Q: The target is a gammaproteobacterial dihydrofolate reductase: MKCSCFIATSVDGYIATADDSVEWLTTSGKQGVDLGVNADMGFNYYLDTVDCMIMGRKCLEKLASFKLSAEQWPYRDLRIIALTSSLSQVPEGLPAPIELHSGDIQLLVKQLEQDGFKHAYIDGGATITGFLNKQLLNEITTTQAPILLGSGKPLFGLMSKSVAVVNPRAIVYDNDFVQISYTLSYHHN

The starting nanobody, numbered sequentially along its chain, is: QVQLVQSGGGLVQAGGSLRLSCAASVRFTGGAFMGWYRQAPGKQRELVADISSGGSTNYADSGKGRFTISRDNAKNTVYLQMNRLKPEDTAVYYCHALIVGFLILDAWGQGTQVTVSS

Structure prediction before any mutation:
Amino acid sequence: MKCSCFIATSVDGYIATADDSVEWLTTSGKQGVDLGVNADMGFNYYLDTVDCMIMGRKCLEKLASFKLSAEQWPYRDLRIIALTSSLSQVPEGLPAPIELHSGDIQLLVKQLEQDGFKHAYIDGGATITGFLNKQLLNEITTTQAPILLGSGKPLFGLMSKSVAVVNPRAIVYDNDFVQISYTLSYHHN
Amino acid sequence: QVQLVQSGGGLVQAGGSLRLSCAASVRFTGGAFMGWYRQAPGKQRELVADISSGGSTNYADSGKGRFTISRDNAKNTVYLQMNRLKPEDTAVYYCHALIVGFLILDAWGQGTQVTVSS
């Protein structure tokens, strides 16, 4: 099963301020630019390529806090698994079914593959780092907002070793956002 | 900081019409849902209508057929046209802008009072 991420960062690699603020993602960029059909910067196309989603507890709790309607739900009808050892039940305020998982992520990926899933969307900095450290992440797409935060919560946490990346693709949007995709190469690591 | 500035509320007689407006202080990066919620005294805030960045609309049953949501992306503005107003439409109306996915926004306007007299 292919596992990938699609996540926004600052130029200097942060996904949030120290106090978990992400407003800078939507207020950054050249003002007065209409991206037209590219307004989502490829997110809907990416969602067309995945058939399940795995997220961390903080992502799940943040998502629940919005109290979304079914029409506002961004993840289609994807099967969604939230990784947690602390939650015993799914938070209120979610218009879609969520499964909780507290076990080995390698076994989870193997089970999803046996169930016929082919491409998982991995979300959350800690979850992405966990997949990297198990050599489970195959592709990274980052969208850099045109801002240097200088500090905050990095996309990647503690990694057991460096991981090479190959096959770059880059898109420069007219609003000064830059999107870069890489394939991860764990080859003989 | 995103600020949503509302205008257009007030007092109207039953059967009358009002148009609410909400302008964002900046153009959002990413596609935003924009919409209107209302809160009557002693009640929970409830959805009235929303509209996706692509123009797809959703209406609560209470205003369906009487209320029309629209947006002008060039002006970063969302509108709610309310026709055939009833006393039960009396509430504070709030503008909302929402992006969820790989980008995040959850912004609310200051509220505007709508009062429908019988």
């Amino acid at each position: 099963m292919k596992c990938s991420c699609f996540i926004a960062t600052s130029v200097d690699g942060y996904i949030a301020t120290a106090d978990d603020s992400v407003e800078w993602l939507t207020t950054s960029g050249k003002q007065g630019v209409d991206l037209g059909v590219n307004a989502d910067m490829g997110f809907n196309y990416y969602l067309d390529t995945v058939d399940c989603m795995i997220m961390g507890r903080k992502c799940l709790e943040k998502l629940a806090s919005f109290k979304l309607s079914a029409e506002q739900w961004p993840y289609r009808d994807l099967r969604i698994i939230a990784l947690t050892s602390s939650l015993s039940q799914v938070p209120e305020g979610l218009p879609a079914p969520i499964e909780l998982h507290s076990g080995d992520i390698q076994l989870l990926v193997k089970q999803l593959e046996q169930d016929g899933f082919k491409h998982a969307y991995i979300d959350g900095g800690a979850t992405i780092t966990g997949f990297l450290n198990k050599q489970l992440l195959n592709e990274i797409t980052t969208t850099q907002a045109p801002i240097l935060l200088g500090s905050g919560k990095p996309l990647f946490g503690l990694m057991s070793k460096s991981v090479a990346v190959v096959n770059p693709r880059a898109i420069v949007y007219d609003n000064d956002f830059v999107q870069i995709s890489y394939t991860l190469s764990y080859h003989h690591n | 900081q995103v600020q949503l500035v509302q205008s257009g509320g007030g007092l109207v007689q039953a059967g009358g019409s009002l148009r609410l407006s909400c302008a964002a202080s900046v153009r959002f990066t990413g596609g935003a849902f924009m919409g209107w919620y209302r809160q009557a005294p002693g009640k929970q805030r409830e959805l009235v209508a929303d509209i996706s960045s692509g123009g797809s609309t959703n209406y609560a049953d209470s205003g369906k057929g009487r209320f029309t949501i629209s947006r002008d992306n060039a002006k970063n503005t969302v509108y709610l046209q309310m026709n055939r107003l009833k006393p039960e439409d009396t509430a504070v109306y709030y503008c909302h802008a929402l992006i969820v996915g790989f980008l995040i926004l959850d912004a609310w306007g200051q509220g505007t009072q709508v009062t429908v007299s019988s």

Where do they meet?

A: The structures here are computed, and every outcome is inferred from them without measurement. The binder's CDR3 loop places Phe102 among target Phe6, Ala8, Met41, Phe43 and Thr143, and also touches target Phe66 and Leu68. CDR1 lies against target Thr26, while CDR2 meets target Glu71 and Gln72.

Q: Would you expect the binder mutations Thr29Tyr + Leu103Tyr + Asp106Glu to destabilise the complex?

A: No, they are predicted to stabilise it, making this the best design so far. Position 29 leaves target Thr26 to reach Leu35, Ala39, Met41 and the Val33 backbone. Binder Tyr103 turns glancing contacts into packing against target Leu25 and a hydrogen bond to Thr26, while position 106 stays against target Phe66. Either tyrosine could help by combining a broad ring with a hydroxyl.

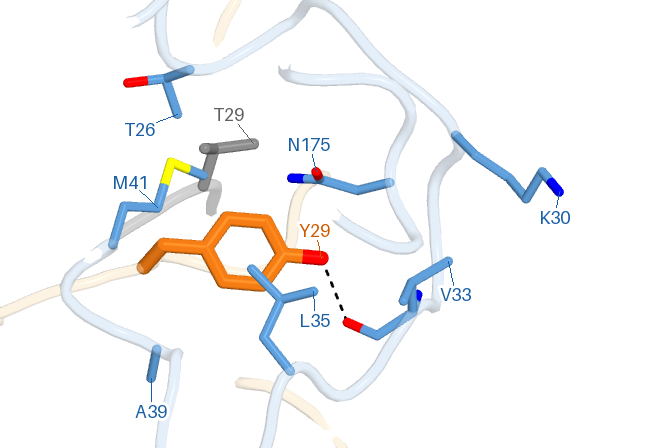
Thr29Tyr near target Thr26, Val33, Leu35 and Met41, with the old side chain gray, the new one orange and target residues blue. In every panel, a dashed line is a polar contact in that particular model; the text follows the consensus of the predictions, so the two can differ.

Q: Should Tyr29Ser + Phe33Pro + Ile99Val be considered a gain-of-binding variant?

A: No, predicted binding falls sharply. Binder Ser29 only grazes the tyrosine's patch, Pro33 loses target Glu71 and Gln72, and position 99 scarcely reaches target Thr26. All three side chains shrink, so lost packing is a plausible cause.

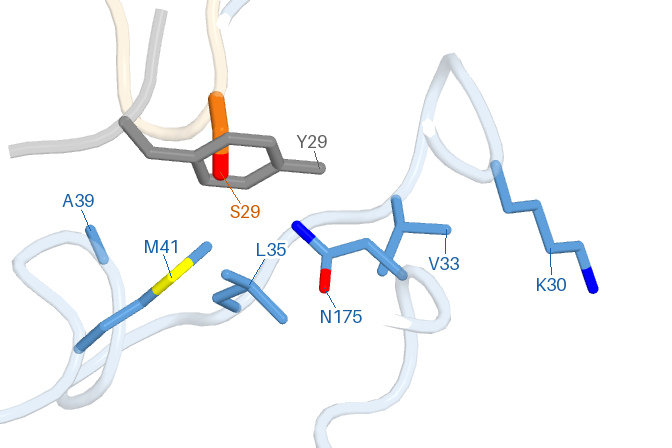
Tyr29Ser near target Val33, Leu35 and Ala39.

Q: How would Gly30Phe + Leu98Asn + Tyr103Leu change engagement with the target?

A: It greatly weakens modelled engagement. Binder Phe30 adds packing with target Leu25, Met41 and Phe177, but position 98 nearly loses target Leu68 and Gln72, and 103 gives up its hydrogen bond. The extra aromatic contact does not rescue this combination.

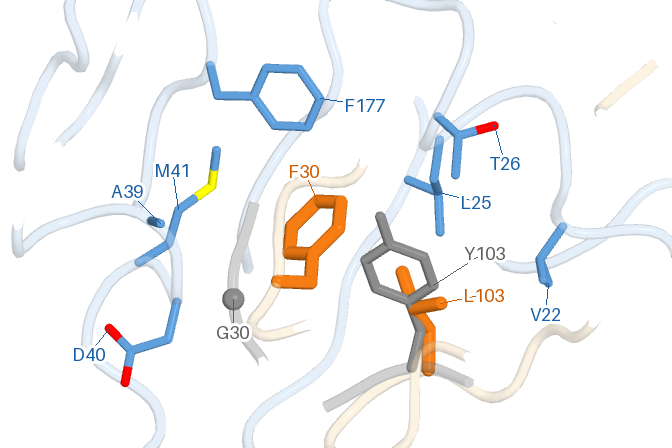
Gly30Phe + Tyr103Leu near target Leu25, Met41 and Phe177.

Q: Is the Leu98Ala + Gly101Asp variant a stronger binder?

A: No, it is predicted to be far weaker. Binder Ala98 cannot reach the leucine's partners, and Asp101 presses against target Phe43, which glycine only brushed. Placing a charge against that nonpolar ring may be costly.

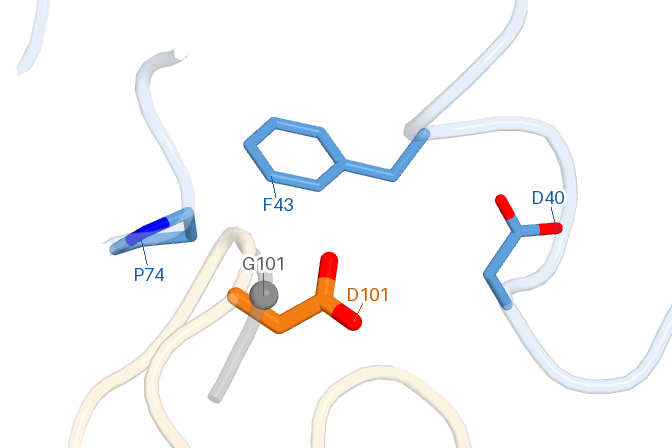
Gly101Asp near target Asp40, Phe43 and Pro74.

Q: Does Tyr103Leu + Ile104Asp + Glu106Asp do anything to binding at all?

A: Not really, the prediction is neutral. Position 103 loses its hydrogen bond to target Thr26, while 104 gains a salt bridge to target Lys62, perhaps compensating. Both aspartates retain contact with target Phe66.

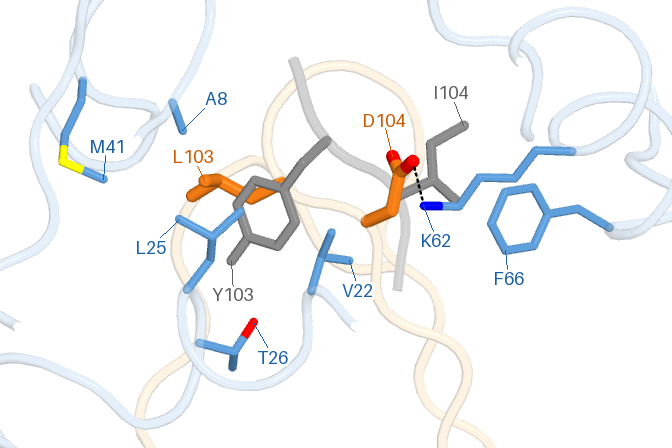
Ile104Asp + Tyr103Leu near target Leu25, Lys62 and Phe66.

Q: Would you expect Leu98Thr + Leu105His to destabilise the complex?

A: No, computed stability stays about the same. Binder His105 replaces packing against target Thr26 with a hydrogen bond. Binder Thr98 hardly reaches target Leu68 and Gln72, so those contacts appear dispensable here.

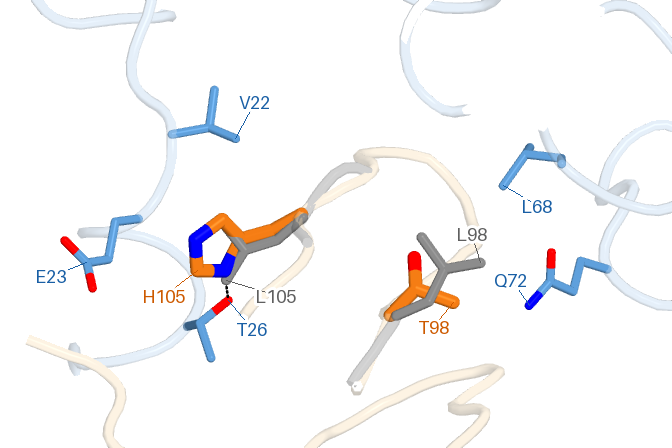
Leu105His + Leu98Thr near target Thr26, Leu68 and Gln72.

Q: Does Val26Asn + Phe102His + Tyr103His count as a gain-of-binding variant?

A: No, it loses predicted binding. All three new residues form hydrogen bonds, but binder His102 loses target Phe43, and binder Ile99 and Leu105 slip off target Thr26. The bonds may not repay the cost of burying polar histidines in a largely hydrophobic pocket.

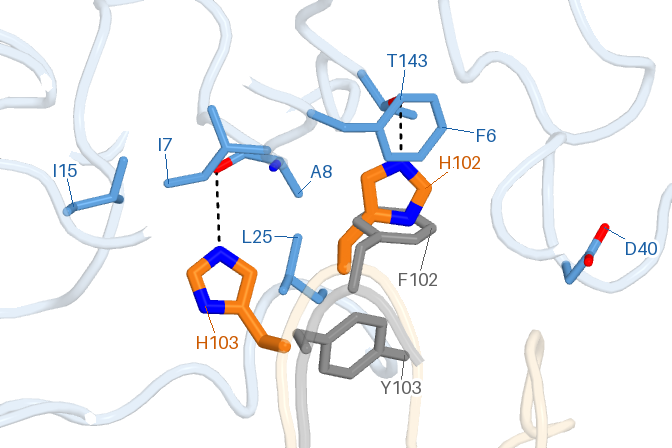
Phe102His + Tyr103His near target Phe6, Ala8 and Thr143.

Q: How would Leu98Asn + Phe102Pro + Ile104Thr change engagement?

A: Expected engagement weakens greatly. Binder Pro102 keeps target Phe6 and Phe43 but loses Ala8, Met41 and Thr143, probably underfilling the pocket. Position 98 also sheds packing, though 104 gains a backbone hydrogen bond to target Lys62.

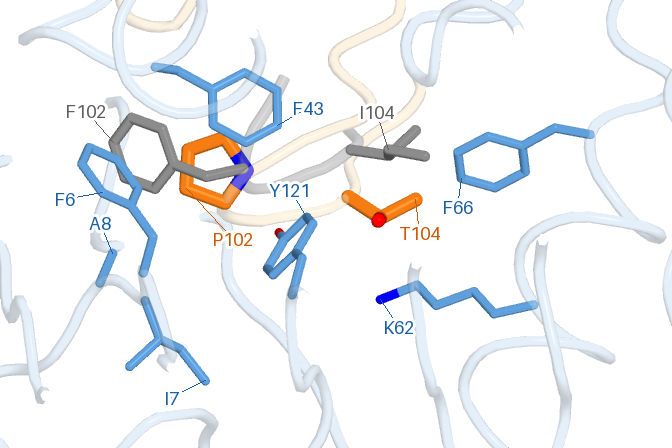
Phe102Pro + Ile104Thr near target Phe6, Phe43 and Lys62.

Q: Is Val26His + Gly30Val + Leu105Asn a stronger binder?

A: No, it is predicted to bind about as well. Position 26 loses target Thr26, and 30 loses its backbone bond to target Ala39. New hydrogen bonds, including one from binder Asn105 to target Thr26, may offset that.

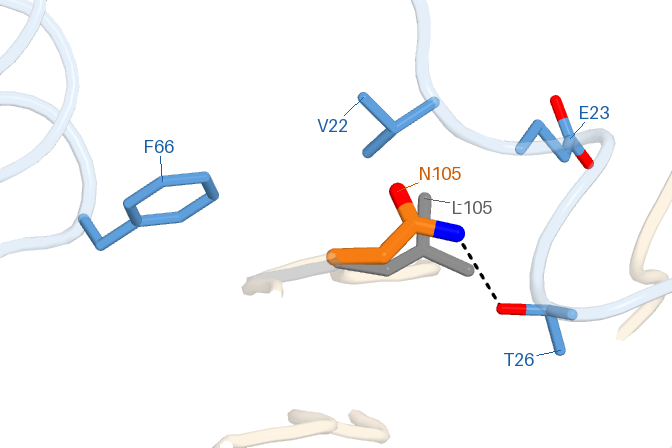
Leu105Asn near target Val22, Glu23 and Thr26.

Q: Does Tyr29Phe + Phe33Leu + Gly101Arg affect binding at all?

A: Yes, modelled binding is far weaker. Binder Phe29 lacks the hydroxyl and holds no stable contact, Leu33 merely brushes target Gln72, and the arginine brings bulk and charge against target Phe43. Contacts at the binder's N-terminus also disappear, suggesting a shifted pose.

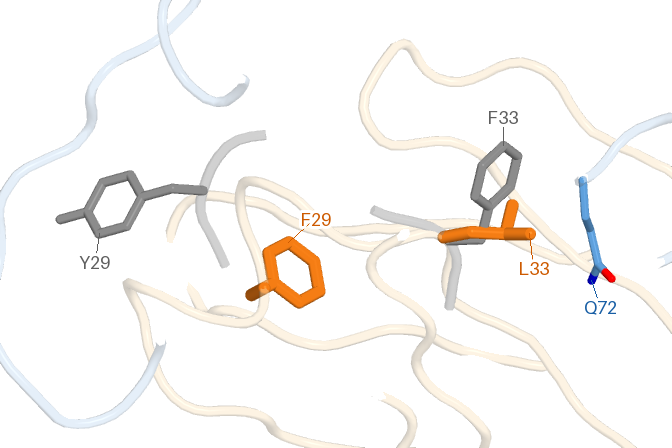
Tyr29Phe + Phe33Leu with target Gln72, the old binder overlaid on the new pose.

Q: Would you expect Arg27Tyr + Phe102Asn to destabilise the complex?

A: Yes, the predicted loss is large. Binder Tyr27 loses the arginine's hold on target Val33 and Asp34. Binder Asn102 retains only target Phe6 and Phe43, and seems too small and polar for the pocket.

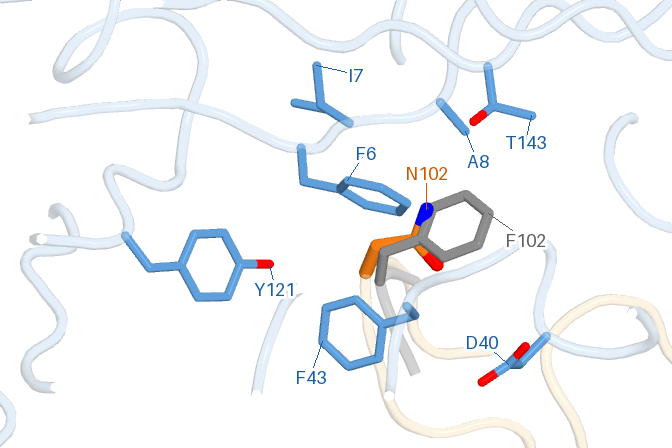
Phe102Asn near target Phe6, Ala8, Phe43 and Thr143.

Q: Should Tyr29Ile + Ile99Val be considered a gain-of-binding variant?

A: No, computed binding is about level. Binder Ile29 keeps only target Met41, and position 99 leaves target Thr26. Since valine is tolerated here, the earlier loss involving it more likely came from Tyr29Ser, Phe33Pro or both.

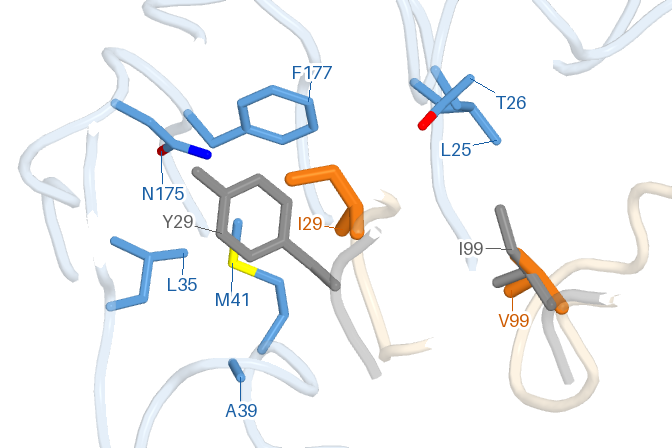
Tyr29Ile + Ile99Val near target Thr26, Leu35 and Met41.

Q: How would Gly31Glu + Leu105Val change engagement?

A: It strengthens predicted engagement and becomes the best design so far. Binder Val105 keeps target Thr26 and trades Glu23 for Val22, plausibly a better hydrophobic match. Binder Glu31 has no lasting contact, while binder Ser56 gains a hydrogen bond to target Glu71. Neither mutation can be credited alone.

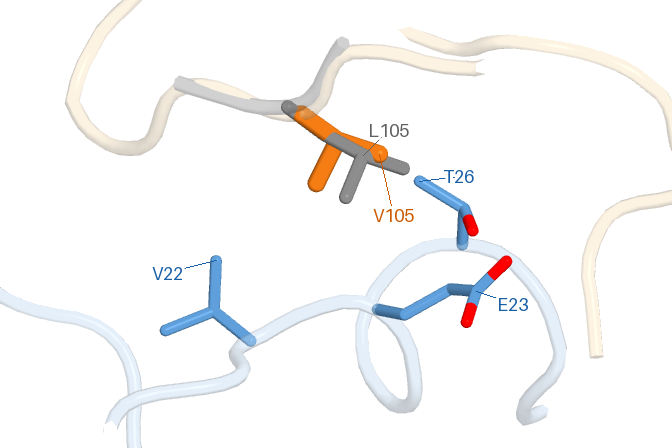
Leu105Val near target Val22, Glu23 and Thr26.

Q: Is Tyr29Gln + Leu98Pro + Glu106Leu a stronger binder than that?

A: No, it is predicted to be far weaker. Its placement is too uncertain to say what becomes of the old contacts. Proline might distort the base of CDR3, but that is conjecture.

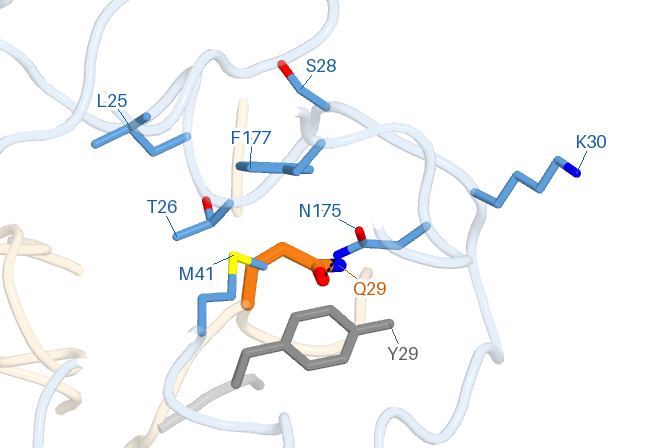
Tyr29Gln with target Thr26, Met41 and Asn175.

Q: Does Glu31Asp + Ala32Asn + Ile99Lys do anything to binding?

A: Yes, it strengthens modelled binding and becomes the best design so far. None of these positions holds the target steadily before or after, and binder Tyr29 loses target Met41 and Asn175. The contacts do not explain this gain.

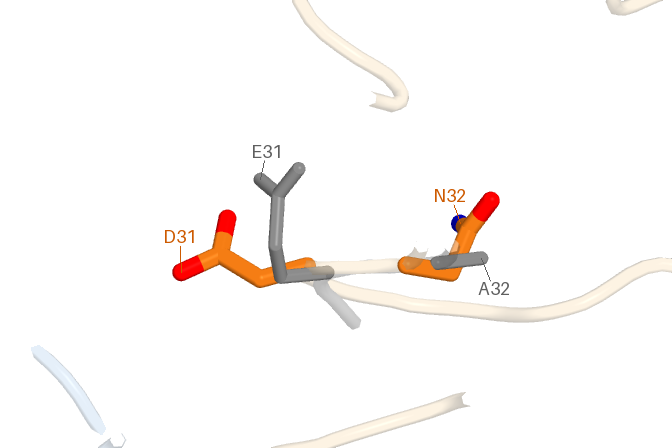
Glu31Asp + Ala32Asn, with no target residue close enough to draw.

Q: Would you expect Arg27Tyr + Ser56Thr to destabilise that complex?

A: No, predicted stability is about unchanged. The binder loses a salt bridge to target Asp34 and a hydrogen bond to Glu71, but its Tyr27 picks up target Gln31 and Gly32. This points to Phe102Asn in the earlier loss with Arg27Tyr, although the background differs.

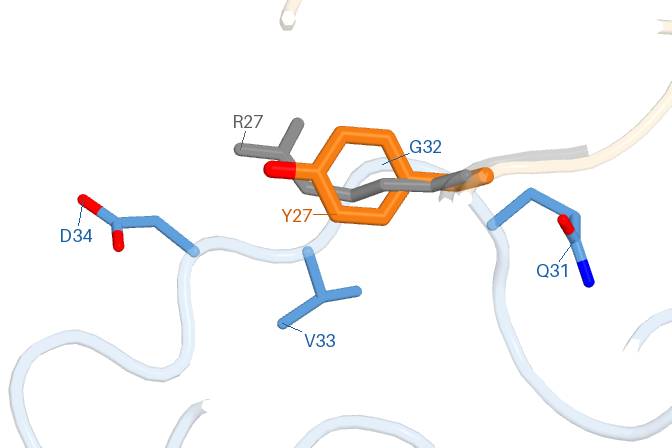
Arg27Tyr near target Gln31, Gly32 and Asp34.

Q: Is Leu98Ile + Val105Ile a gain-of-binding variant?

A: No, it is predicted to be neutral. Position 98 swaps target Leu68 and Gln72 for Phe66, and 105 keeps only target Val22. Each retains a hydrophobic partner, which may suffice.

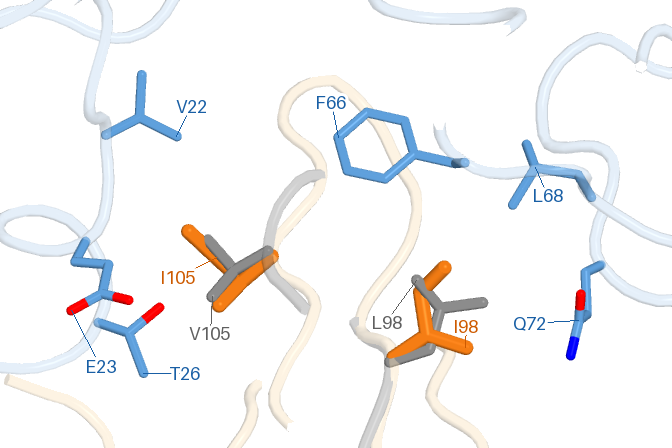
Val105Ile + Leu98Ile near target Val22, Phe66 and Leu68.

Q: Which design is best overall?

A: The one carrying Thr29Tyr + Gly31Asp + Ala32Asn + Ile99Lys + Leu103Tyr + Leu105Val + Asp106Glu. It has a confidently modelled interface and is predicted to bind far better than the start.

Its sequence is: QVQLVQSGGGLVQAGGSLRLSCAASVRFYGDNFMGWYRQAPGKQRELVADISSGGSTNYADSGKGRFTISRDNAKNTVYLQMNRLKPEDTAVYYCHALKVGFYIVEAWGQGTQVTVSS

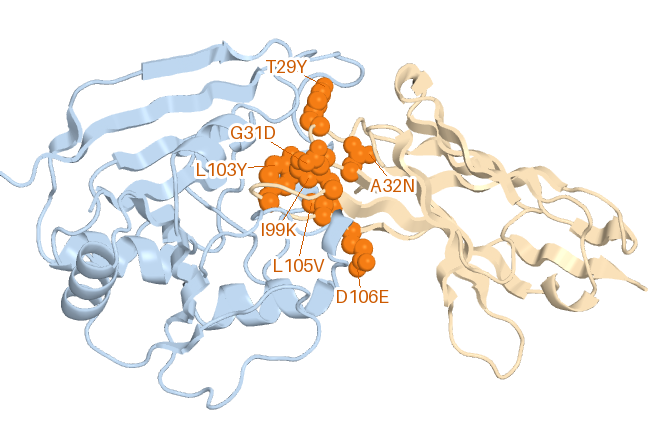
The whole final complex, with the target pale blue, the binder pale orange and side chains that differ from the start as orange spheres.

Q: What does this target want from a binder?

A: The predictions favor a large nonpolar ring at binder position 102, filling the pocket around target Phe6, Met41 and Phe43. Every variant replacing that phenylalanine fares worse. Around it they favor binder Tyr29 against target Val33 and Leu35, binder Phe33 against target Glu71 and Gln72, binder Tyr103 against target Leu25, and a compact valine at 105 against target Val22.

There is some latitude: isoleucine is tolerated at 29, isoleucine or threonine can replace leucine at 98, and 104 and 105 accept polar residues that find partners. The predictions disfavor combinations placing a charge at 101, alanine, asparagine or proline at 98, serine, phenylalanine or glutamine at 29, or proline or leucine at 33. Because the mutations come in groups, each preference remains an inference.